Minibinder mutations against a fibronectin type-III domain-containing protein

The target was a fibronectin type-III domain-containing protein from Saprolegniaceae, possibly a single domain of it.

Target sequence: MAVAPPRCVGRTEVSIDMEIDEFSNEVSYVFQYKQPHEKWDDAVAVVAPQPRAILDDLNPTCTYHIRVQATTKATGAVAYSEAVAVDTEVPGCTPSPTCTIL

Starting 92-residue minibinder: NMLRYMQDALLVLRKLIEKNYSKKKKRDKLTNIISLLERLAKNANEKDKIIFNELIIIVEDLRDKIDKVSEKEAKETAQKVYDMLKKVYESQ

In silico complex, binder last:
């Protein structure tokens, strides 16, 4: 199962708003995020029951690596997207996502 | 980006003052503040560099003893750092 990398659709100094492309109700999604030097085992998990979630209470002036864990409900099969790198920053009124696929 | 780094550090300090974080998250936020202060000290004039380096020492000490200090003590130290940094910010 291939999982598209998530997209940053907004951010502030302390939050990153993420969206899952091609969201399926047959799949359970969890965002995982960490700082670059941390291990994925230590990443923070945010359950995404909808195709969008806000990663909040983040450190300002900081890069986060973000990926999606997708679990197929029927089989329990687990897949991970490629990670993206997003910096916390104050974008304008309609921020352009700044995502780097790792 | 001196003004931005100061704004960011003040924001994180405000969060530490207003919210009750786990010890792990407090250490994470204090480490972030130290990183911002180090960037400030690197780019500051001689007078401000002294102040930023003093603030780094205070925040590092708090982080080192975070498991042993009370919530009240941690917030009081964060408030002291906030007030000192805000004065530098306002003098810009």
């Amino acid at each position: 199962m291939a999982v598209a990398p998530p997209r940053c659709v907004g951010r502030t100094e302390v939050s990153i708003d993420m969206e899952i492309d091609e969201f399926s109700n047959e799949v359970s999604y969890v965002f995982q995020y960490k700082q670059p030097h941390e291990k994925w085992d230590d990443a923070v998990a945010v359950v995404a029951p909808q195709p969008r979630a806000i990663l909040d209470d983040l450190n300002p002036t900081c890069t986060y690596h973000i990926r999606v864990q997708a679990t197929t409900k029927a089989t329990g099969a687990v897949a991970y997207s490629e990670a993206v790198a997003v910096d916390t920053e104050v974008p304008g009124c309609t921020p352009s996502p700044t995502c780097t696929i790792l | 980006n001196m003004l931005r780094y100061m704004q960011d550090a003040l924001l994180v300090l405000r969060k530490l003052i207003e919210k009750n974080y786990s010890k792990k998250k407090k250490r994470d936020k204090l480490t972030n503040i130290i990183s911002l202060l180090e960037r400030l000290a690197k780019n500051a004039n001689e007078k401000d560099k002294i102040i930023f380096n003093e603030l780094i020492i205070i925040v590092e000490d708090l982080r080192d003893k975070i498991d042993k200090v009370s919530e009240k003590e941690a917030k009081e130290t964060a408030q002291k750092v906030y007030d000192m940094l805000k004065k530098v910010y306002e003098s810009q």

The site lay mostly in loops, where the target offered acidic Asp57, polar Asn59 and Thr61, and nonpolar Val14 and Pro60. The binder met these with its first two helices and the loop between them. All structures and binding outcomes were computed, not measured. Each mutant was built on and compared with the baseline, the best design so far.

1. The p.Arg4Tyr/p.Tyr21Glu/p.Arg39Gln mutant replaced a loop tyrosine hydrogen-bonded to target Asp57 and two arginines that grazed the target. Its predicted grip was far looser than before. No reliable pose emerged; Glu21 may have repelled Asp57, but its effect was not isolated.

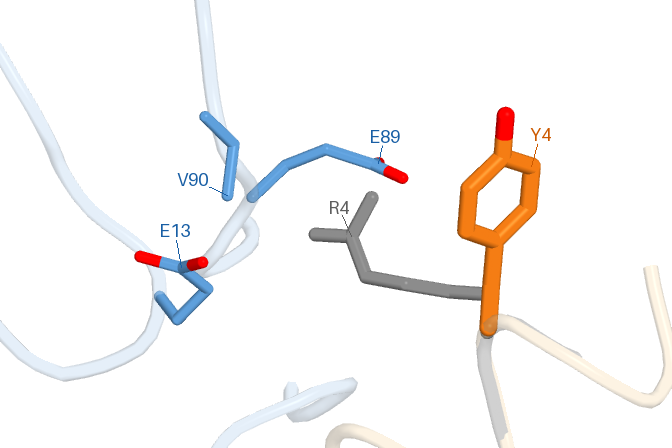
Mutation p.Arg4Tyr overlaid on the baseline pose, with the old side chain gray, the new one orange, and target Glu13, Glu89 and Val90 blue. The close-ups each come from a single predicted structure, whose polar contacts are dashed; some don't hold up in repeat predictions, and the text doesn't count them.

2. In helix 2, p.Lys29Met replaced a lysine that salt-bridged target Asp57 and hydrogen-bonded to its backbone and to target Asn59. The complex was predicted to form less readily. Its geometry was uncertain, but methionine's inability to make those bonds probably mattered in this background.

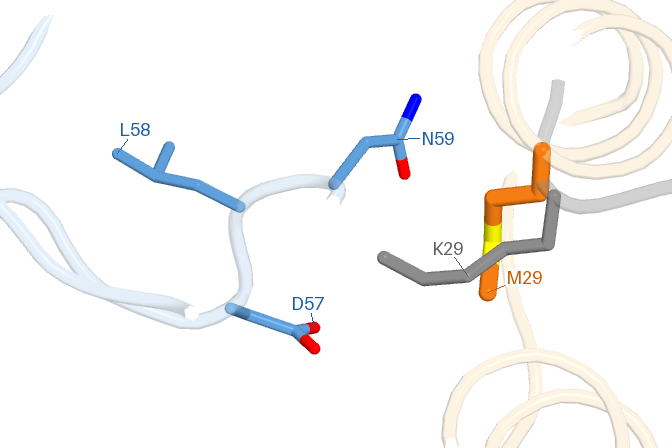
Mutation p.Lys29Met with target Asp57, Leu58 and Asn59.

3. Further along helix 2, p.Leu36His changed a leucine that brushed target Thr61. With histidine introduced, binding was expected to weaken. The binder could not be placed reliably, and so light a contact did not explain the loss.

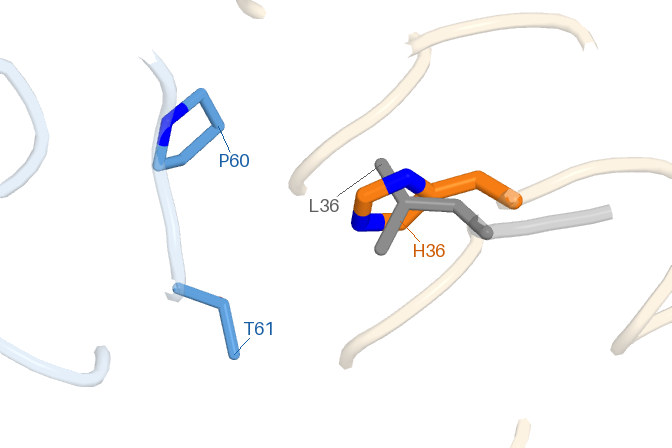
Mutation p.Leu36His with target Pro60 and Thr61.

4. Before p.Asn32Ser/p.Arg39Trp, both in helix 2, the asparagine lay against target Asn59 and hydrogen-bonded to the target's Pro60 backbone, while the arginine skimmed target Thr61. The pair was a predicted improvement for binding and became the baseline. The pose shifted: Ser32 kept only the Asn59 contact, Trp39 found no steady partner, and binder Asp8 lost its bond to Thr61. These contacts did not explain the gain.

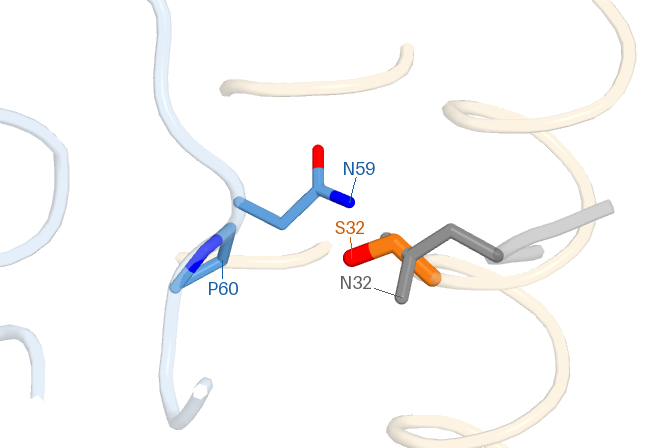
Mutation p.Asn32Ser with target Asn59 and Pro60.

5. In p.Tyr21His/p.Lys24Met/p.Lys25Arg, the outgoing Tyr21 and Lys25 both bonded to target Asp57, while Lys24, in helix 2, grazed target Asp42. Bearing these mutations, the binder was predicted to bind far less strongly. His21 and Arg25 still engaged Asp57, Arg25 also bonded to the target's Asp56 backbone, and Met24 rested on Asp42. Lost packing, of binder residue 21 against Asp57 and binder Arg4 against target Glu13, may have contributed.

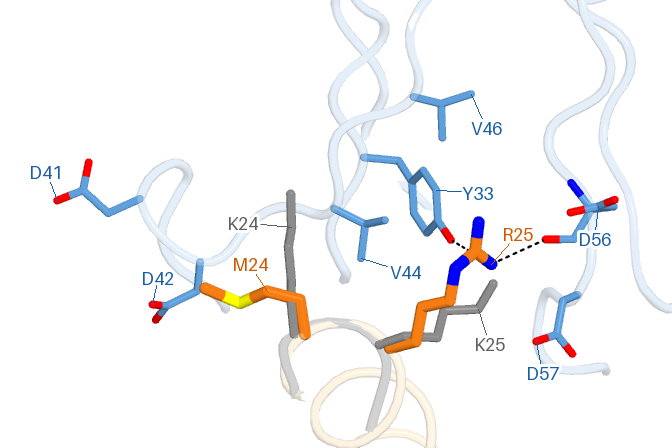
Mutations p.Lys24Met/p.Lys25Arg with target Asp42, Asp56 and Asp57, the old binder overlaid on the new pose.

6. The p.Asp8Leu/p.Lys29Met mutant replaced a helix 1 aspartate lying against target Pro60, near like-charged target Glu13, and the lysine bonded to target Asp57 and Asn59. In the prediction, this binder gripped the target worse. Leu8 nestled against target Glu13, Pro60 and Pro91, but Met29 hardly reached Asn59 and binder Tyr21 lost its Asp57 bond. The losses apparently outweighed the gains, which included a salt bridge from binder Lys24 to target Glu38.

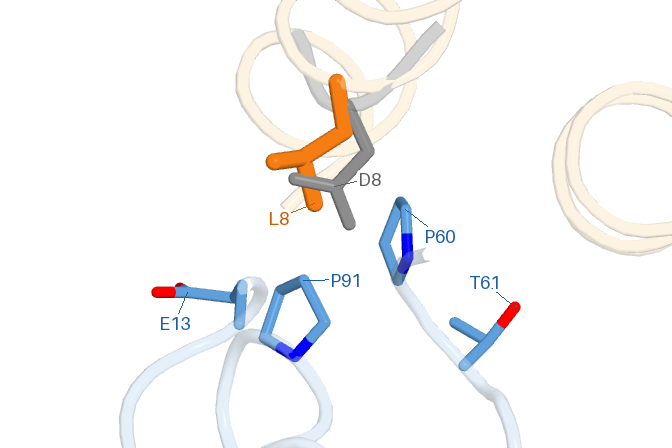
Mutation p.Asp8Leu with target Glu13, Pro60 and Pro91.

7. Mutation p.Lys29Leu removed the same lysine from target Asp57 and Asn59. The computed grip was far looser than before, with no dependable pose. As with methionine alone, polar bonds were presumably lost without compensation.

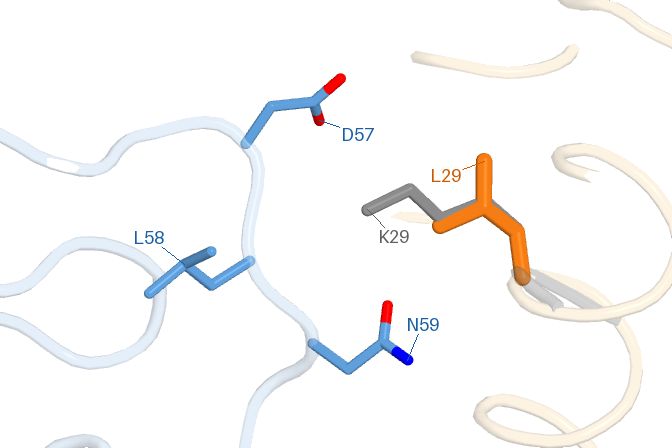
Mutation p.Lys29Leu overlaid on the baseline pose, with target Asp57 and Asn59.

8. Before p.Lys24Arg/p.Asp28Tyr/p.Ser32Asp, all in helix 2, Lys24 brushed target Asp42, Asp28 hydrogen-bonded to target Gln35 and Asn59, and Ser32 lay against that asparagine. The complex was predicted to form far less readily. No convincing pose resulted; added bulk or misplaced charge around Asn59 was a possible cause.

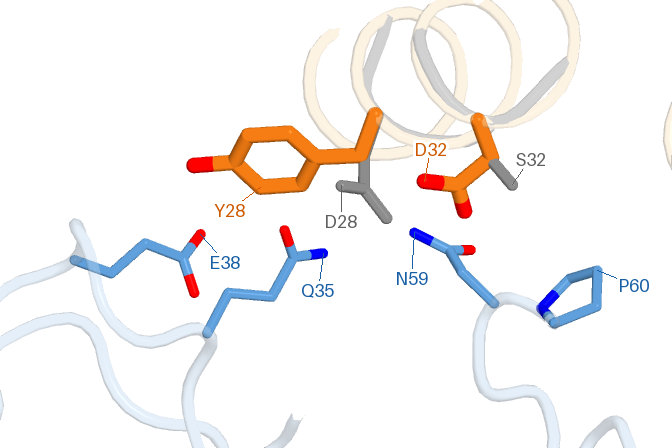
Mutations p.Asp28Tyr/p.Ser32Asp overlaid on the baseline pose, with target Gln35, Asn59 and Pro60.

9. In helix 1, p.Arg4Lys exchanged an arginine that salt-bridged target Glu13 and lay against target Pro91. With lysine introduced, binding was expected to weaken. Lys4 contacted target Val90 and Pro91 but made no bridge, suggesting that arginine's reach and broad guanidinium group mattered beyond its charge.

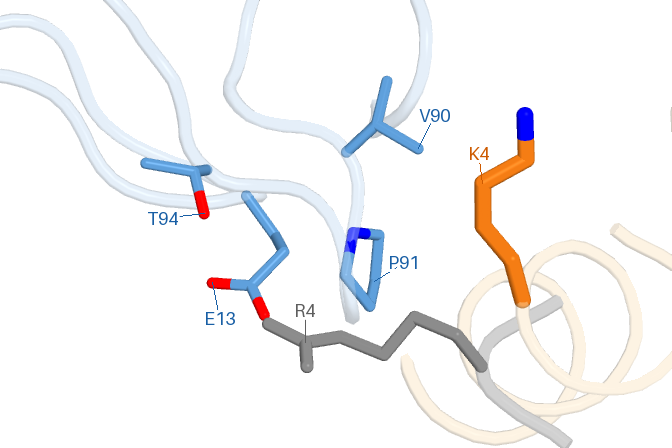
Mutation p.Arg4Lys with target Glu13, Val90 and Pro91.

10. The p.Arg4Lys/p.Lys24His/p.Lys25Met mutant changed residues that, respectively, salt-bridged target Glu13, grazed target Asp42 and salt-bridged target Asp57. The combination was a large predicted setback for binding. Its placement was uncertain, perhaps because both bridges were disturbed together.

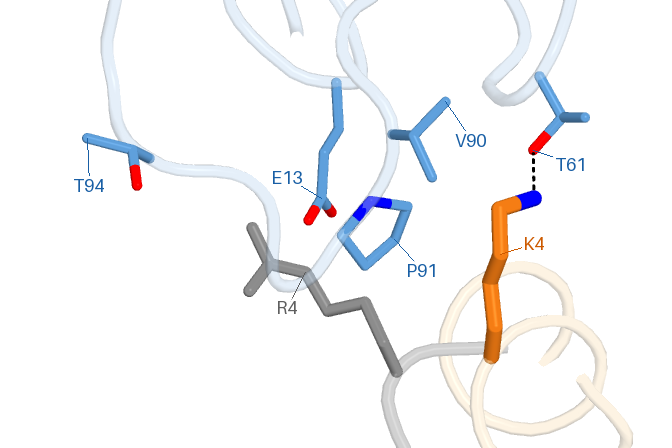
Mutation p.Arg4Lys with target Glu13, Thr61 and Pro91.

11. Mutation p.Leu36Ala shortened a leucine in light contact with target Pro60 and Thr61. Bearing alanine, the binder was predicted to bind far less strongly and had no clear pose. Leucine may have supported local packing more than its contacts suggested.

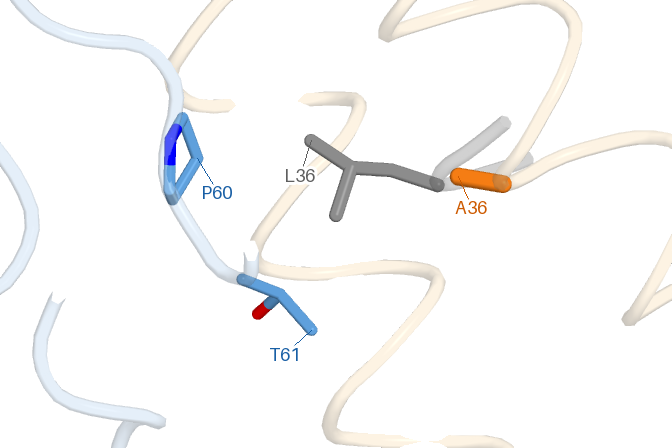
Mutation p.Leu36Ala with target Pro60 and Thr61.

12. The p.Asp8Leu/p.Lys29Met/p.Ser32Asn mutant replaced the aspartate beside target Glu13 and Pro60, the lysine bonded to target Asp57 and Asn59, and the serine against Asn59. This binder was predicted to grip the target better and became the baseline, retaining Trp39. Leu8 covered target Glu13, Pro60 and Pro91, Met29 only brushed Asn59, and Asn32 regained the Pro60 backbone bond. Binder Tyr5 met target Thr61, and binder Lys25 traded its Asp57 salt bridge for a backbone bond. Only Asn32 distinguished this design from mutant 6, so it made the difference in this background, probably by anchoring helix 2 to the target loop.

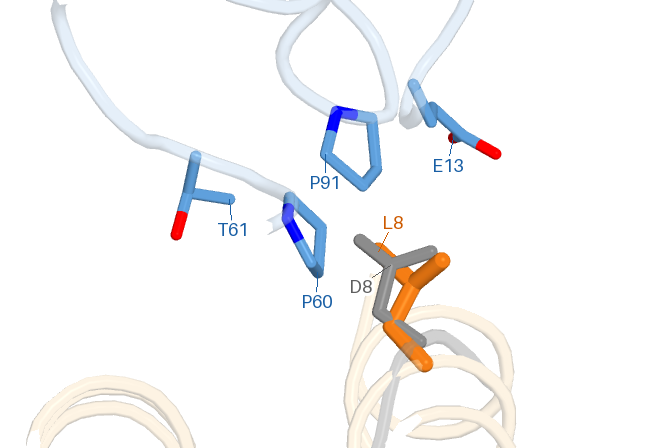
Mutation p.Asp8Leu with target Glu13, Pro60 and Pro91.

13. Mutation p.Arg4His replaced the arginine that bridged to target Glu13 and rested on target Pro91. The modelled grip was far looser than before. His4 kept only the Pro91 contact, likely being too short and too weakly charged to pair with the glutamate.

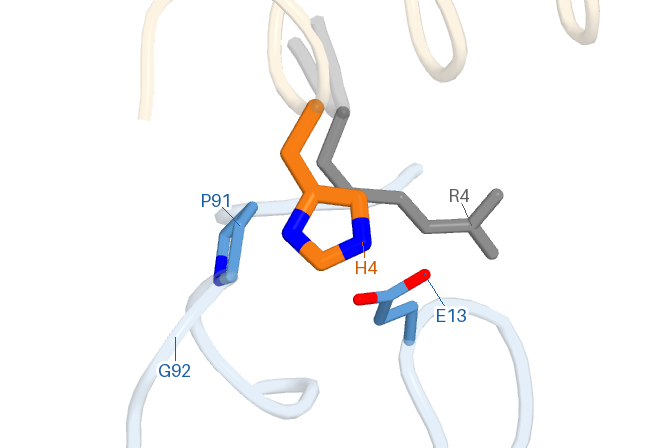
Mutation p.Arg4His with target Glu13, Pro91 and Gly92.

14. Mutation p.Leu8Lys changed the leucine seated against target Glu13, Pro60 and Pro91. The complex was predicted to form far less readily, and its pose was unresolved. Despite the nearby glutamate, a charge probably suited the nonpolar proline rings poorly.

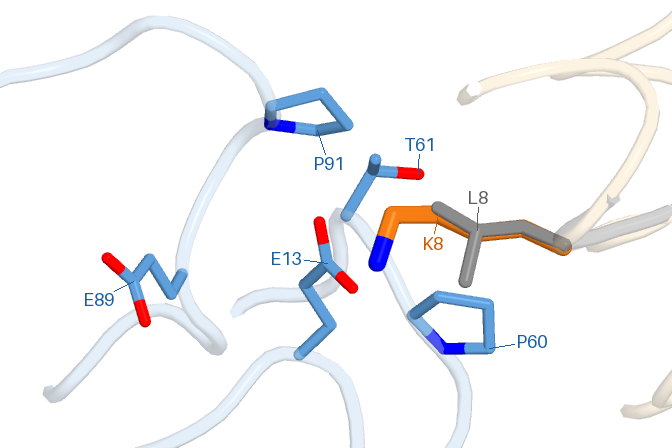
Mutation p.Leu8Lys overlaid on the baseline pose, with target Glu13, Pro60 and Pro91.

15. Before p.Arg4Asn/p.Asp28Gln/p.Leu36Phe, Arg4 salt-bridged target Glu13, Asp28 sat near like-charged target Glu38, and Leu36 pressed against target Thr61. With all three introduced, binding was expected to weaken greatly. No trustworthy pose emerged. Losing arginine was a plausible cause, although the other mutations could have contributed.

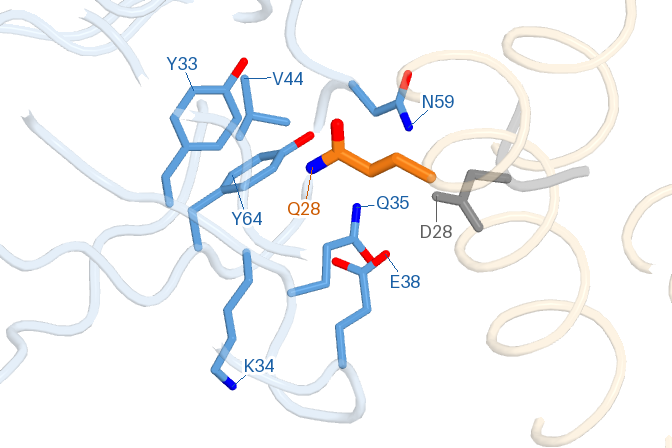
Mutation p.Asp28Gln with target Gln35, Glu38 and Asn59.

16. In helix 1, p.Leu8Glu/p.Leu11Tyr replaced one leucine against target Glu13, Pro60 and Pro91 and another that skimmed target Val14. The pair was a large computed setback for binding, leaving placement uncertain. Glu8 may have repelled Glu13, but the tyrosine's share was unknown.

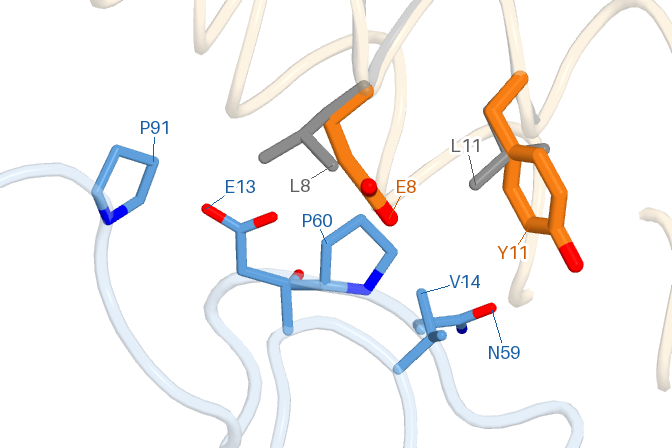
Mutations p.Leu8Glu/p.Leu11Tyr overlaid on the baseline pose, with target Glu13, Val14 and Pro60.

17. In the binder's loop, p.Tyr21Val replaced the tyrosine hydrogen-bonded to target Asp57. Bearing valine, the binder was predicted to bind far less strongly. It could not be positioned with confidence, plausibly because a short nonpolar side chain could not supply that bond.

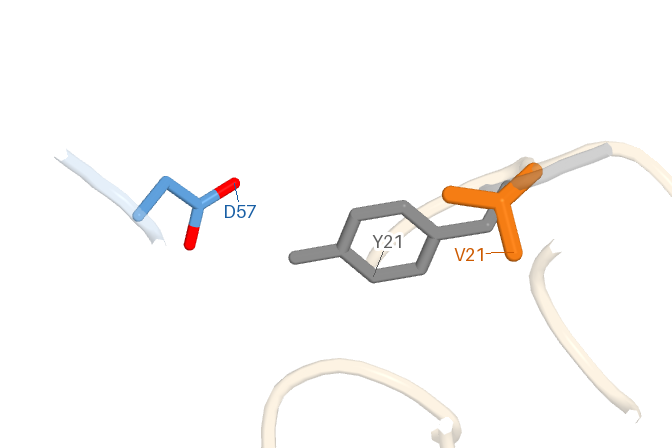
Mutation p.Tyr21Val with target Asp57.

18. Mutation p.Asp28Ser replaced the helix 2 aspartate near target Glu38. With serine, the binder was predicted to grip the target better, and the mutation was kept. Ser28 hydrogen-bonded to target Gln35 and Asn59, also reaching the latter through its backbone. These bonds and reduced charge repulsion probably outweighed the loss of binder Lys24's salt bridge to Glu38.

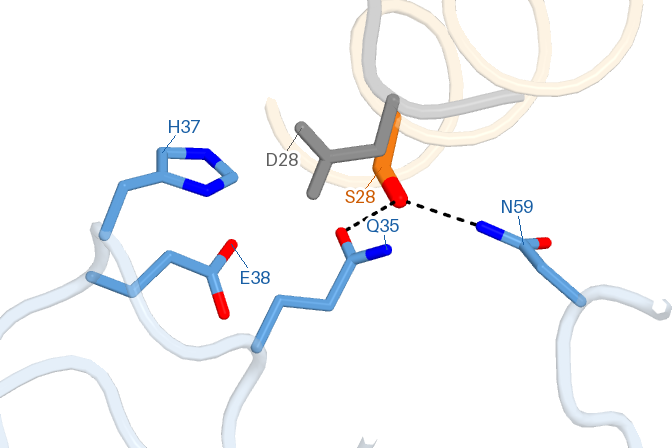
Mutation p.Asp28Ser with target Gln35, Glu38 and Asn59.

Mutant 18 was the best design overall, carrying p.Asp8Leu/p.Asp28Ser/p.Lys29Met/p.Arg39Trp relative to the start. Its predicted binding was far better than the starting design's, and its interface was modelled with confidence.

Final sequence: NMLRYMQLALLVLRKLIEKNYSKKKKRSMLTNIISLLEWLAKNANEKDKIIFNELIIIVEDLRDKIDKVSEKEAKETAQKVYDMLKKVYESQ

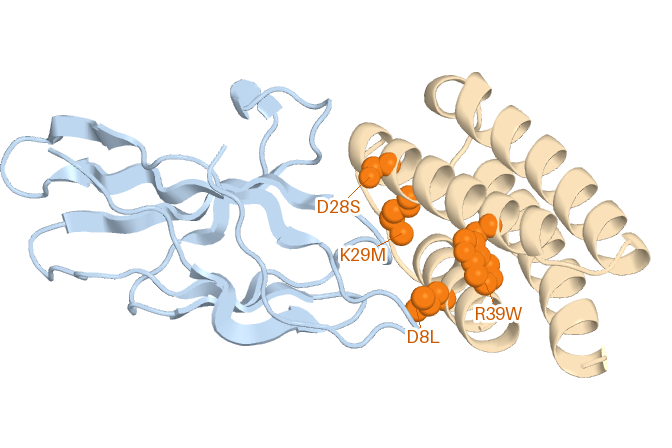
The whole final complex, with the target pale blue, the binder pale orange and side chains that differ from the start as orange spheres.

On binder helix 1, the predictions favored arginine at position 4 to pair with target Glu13, and nonpolar leucine at 8 against target Pro60 and Pro91. Around target Asp57, they favored hydrogen-bond donors: binder Tyr21, accompanied by Lys15 and Lys25, neither lysine having been tested alone. On helix 2, they favored small, neutral serine at 28 for target Gln35 and Asn59, asparagine at 32 for the target's Pro60 backbone when Leu8 and Met29 were present, and leucine at 36 beside target Thr61. Binder Met29 and Trp39 were retained without evidence that either helped individually. The predictions argued against replacing binder Arg4, Tyr21 or Leu36, placing a charge at 8 or an acid at 28, and making Lys29 nonpolar without compensating contacts.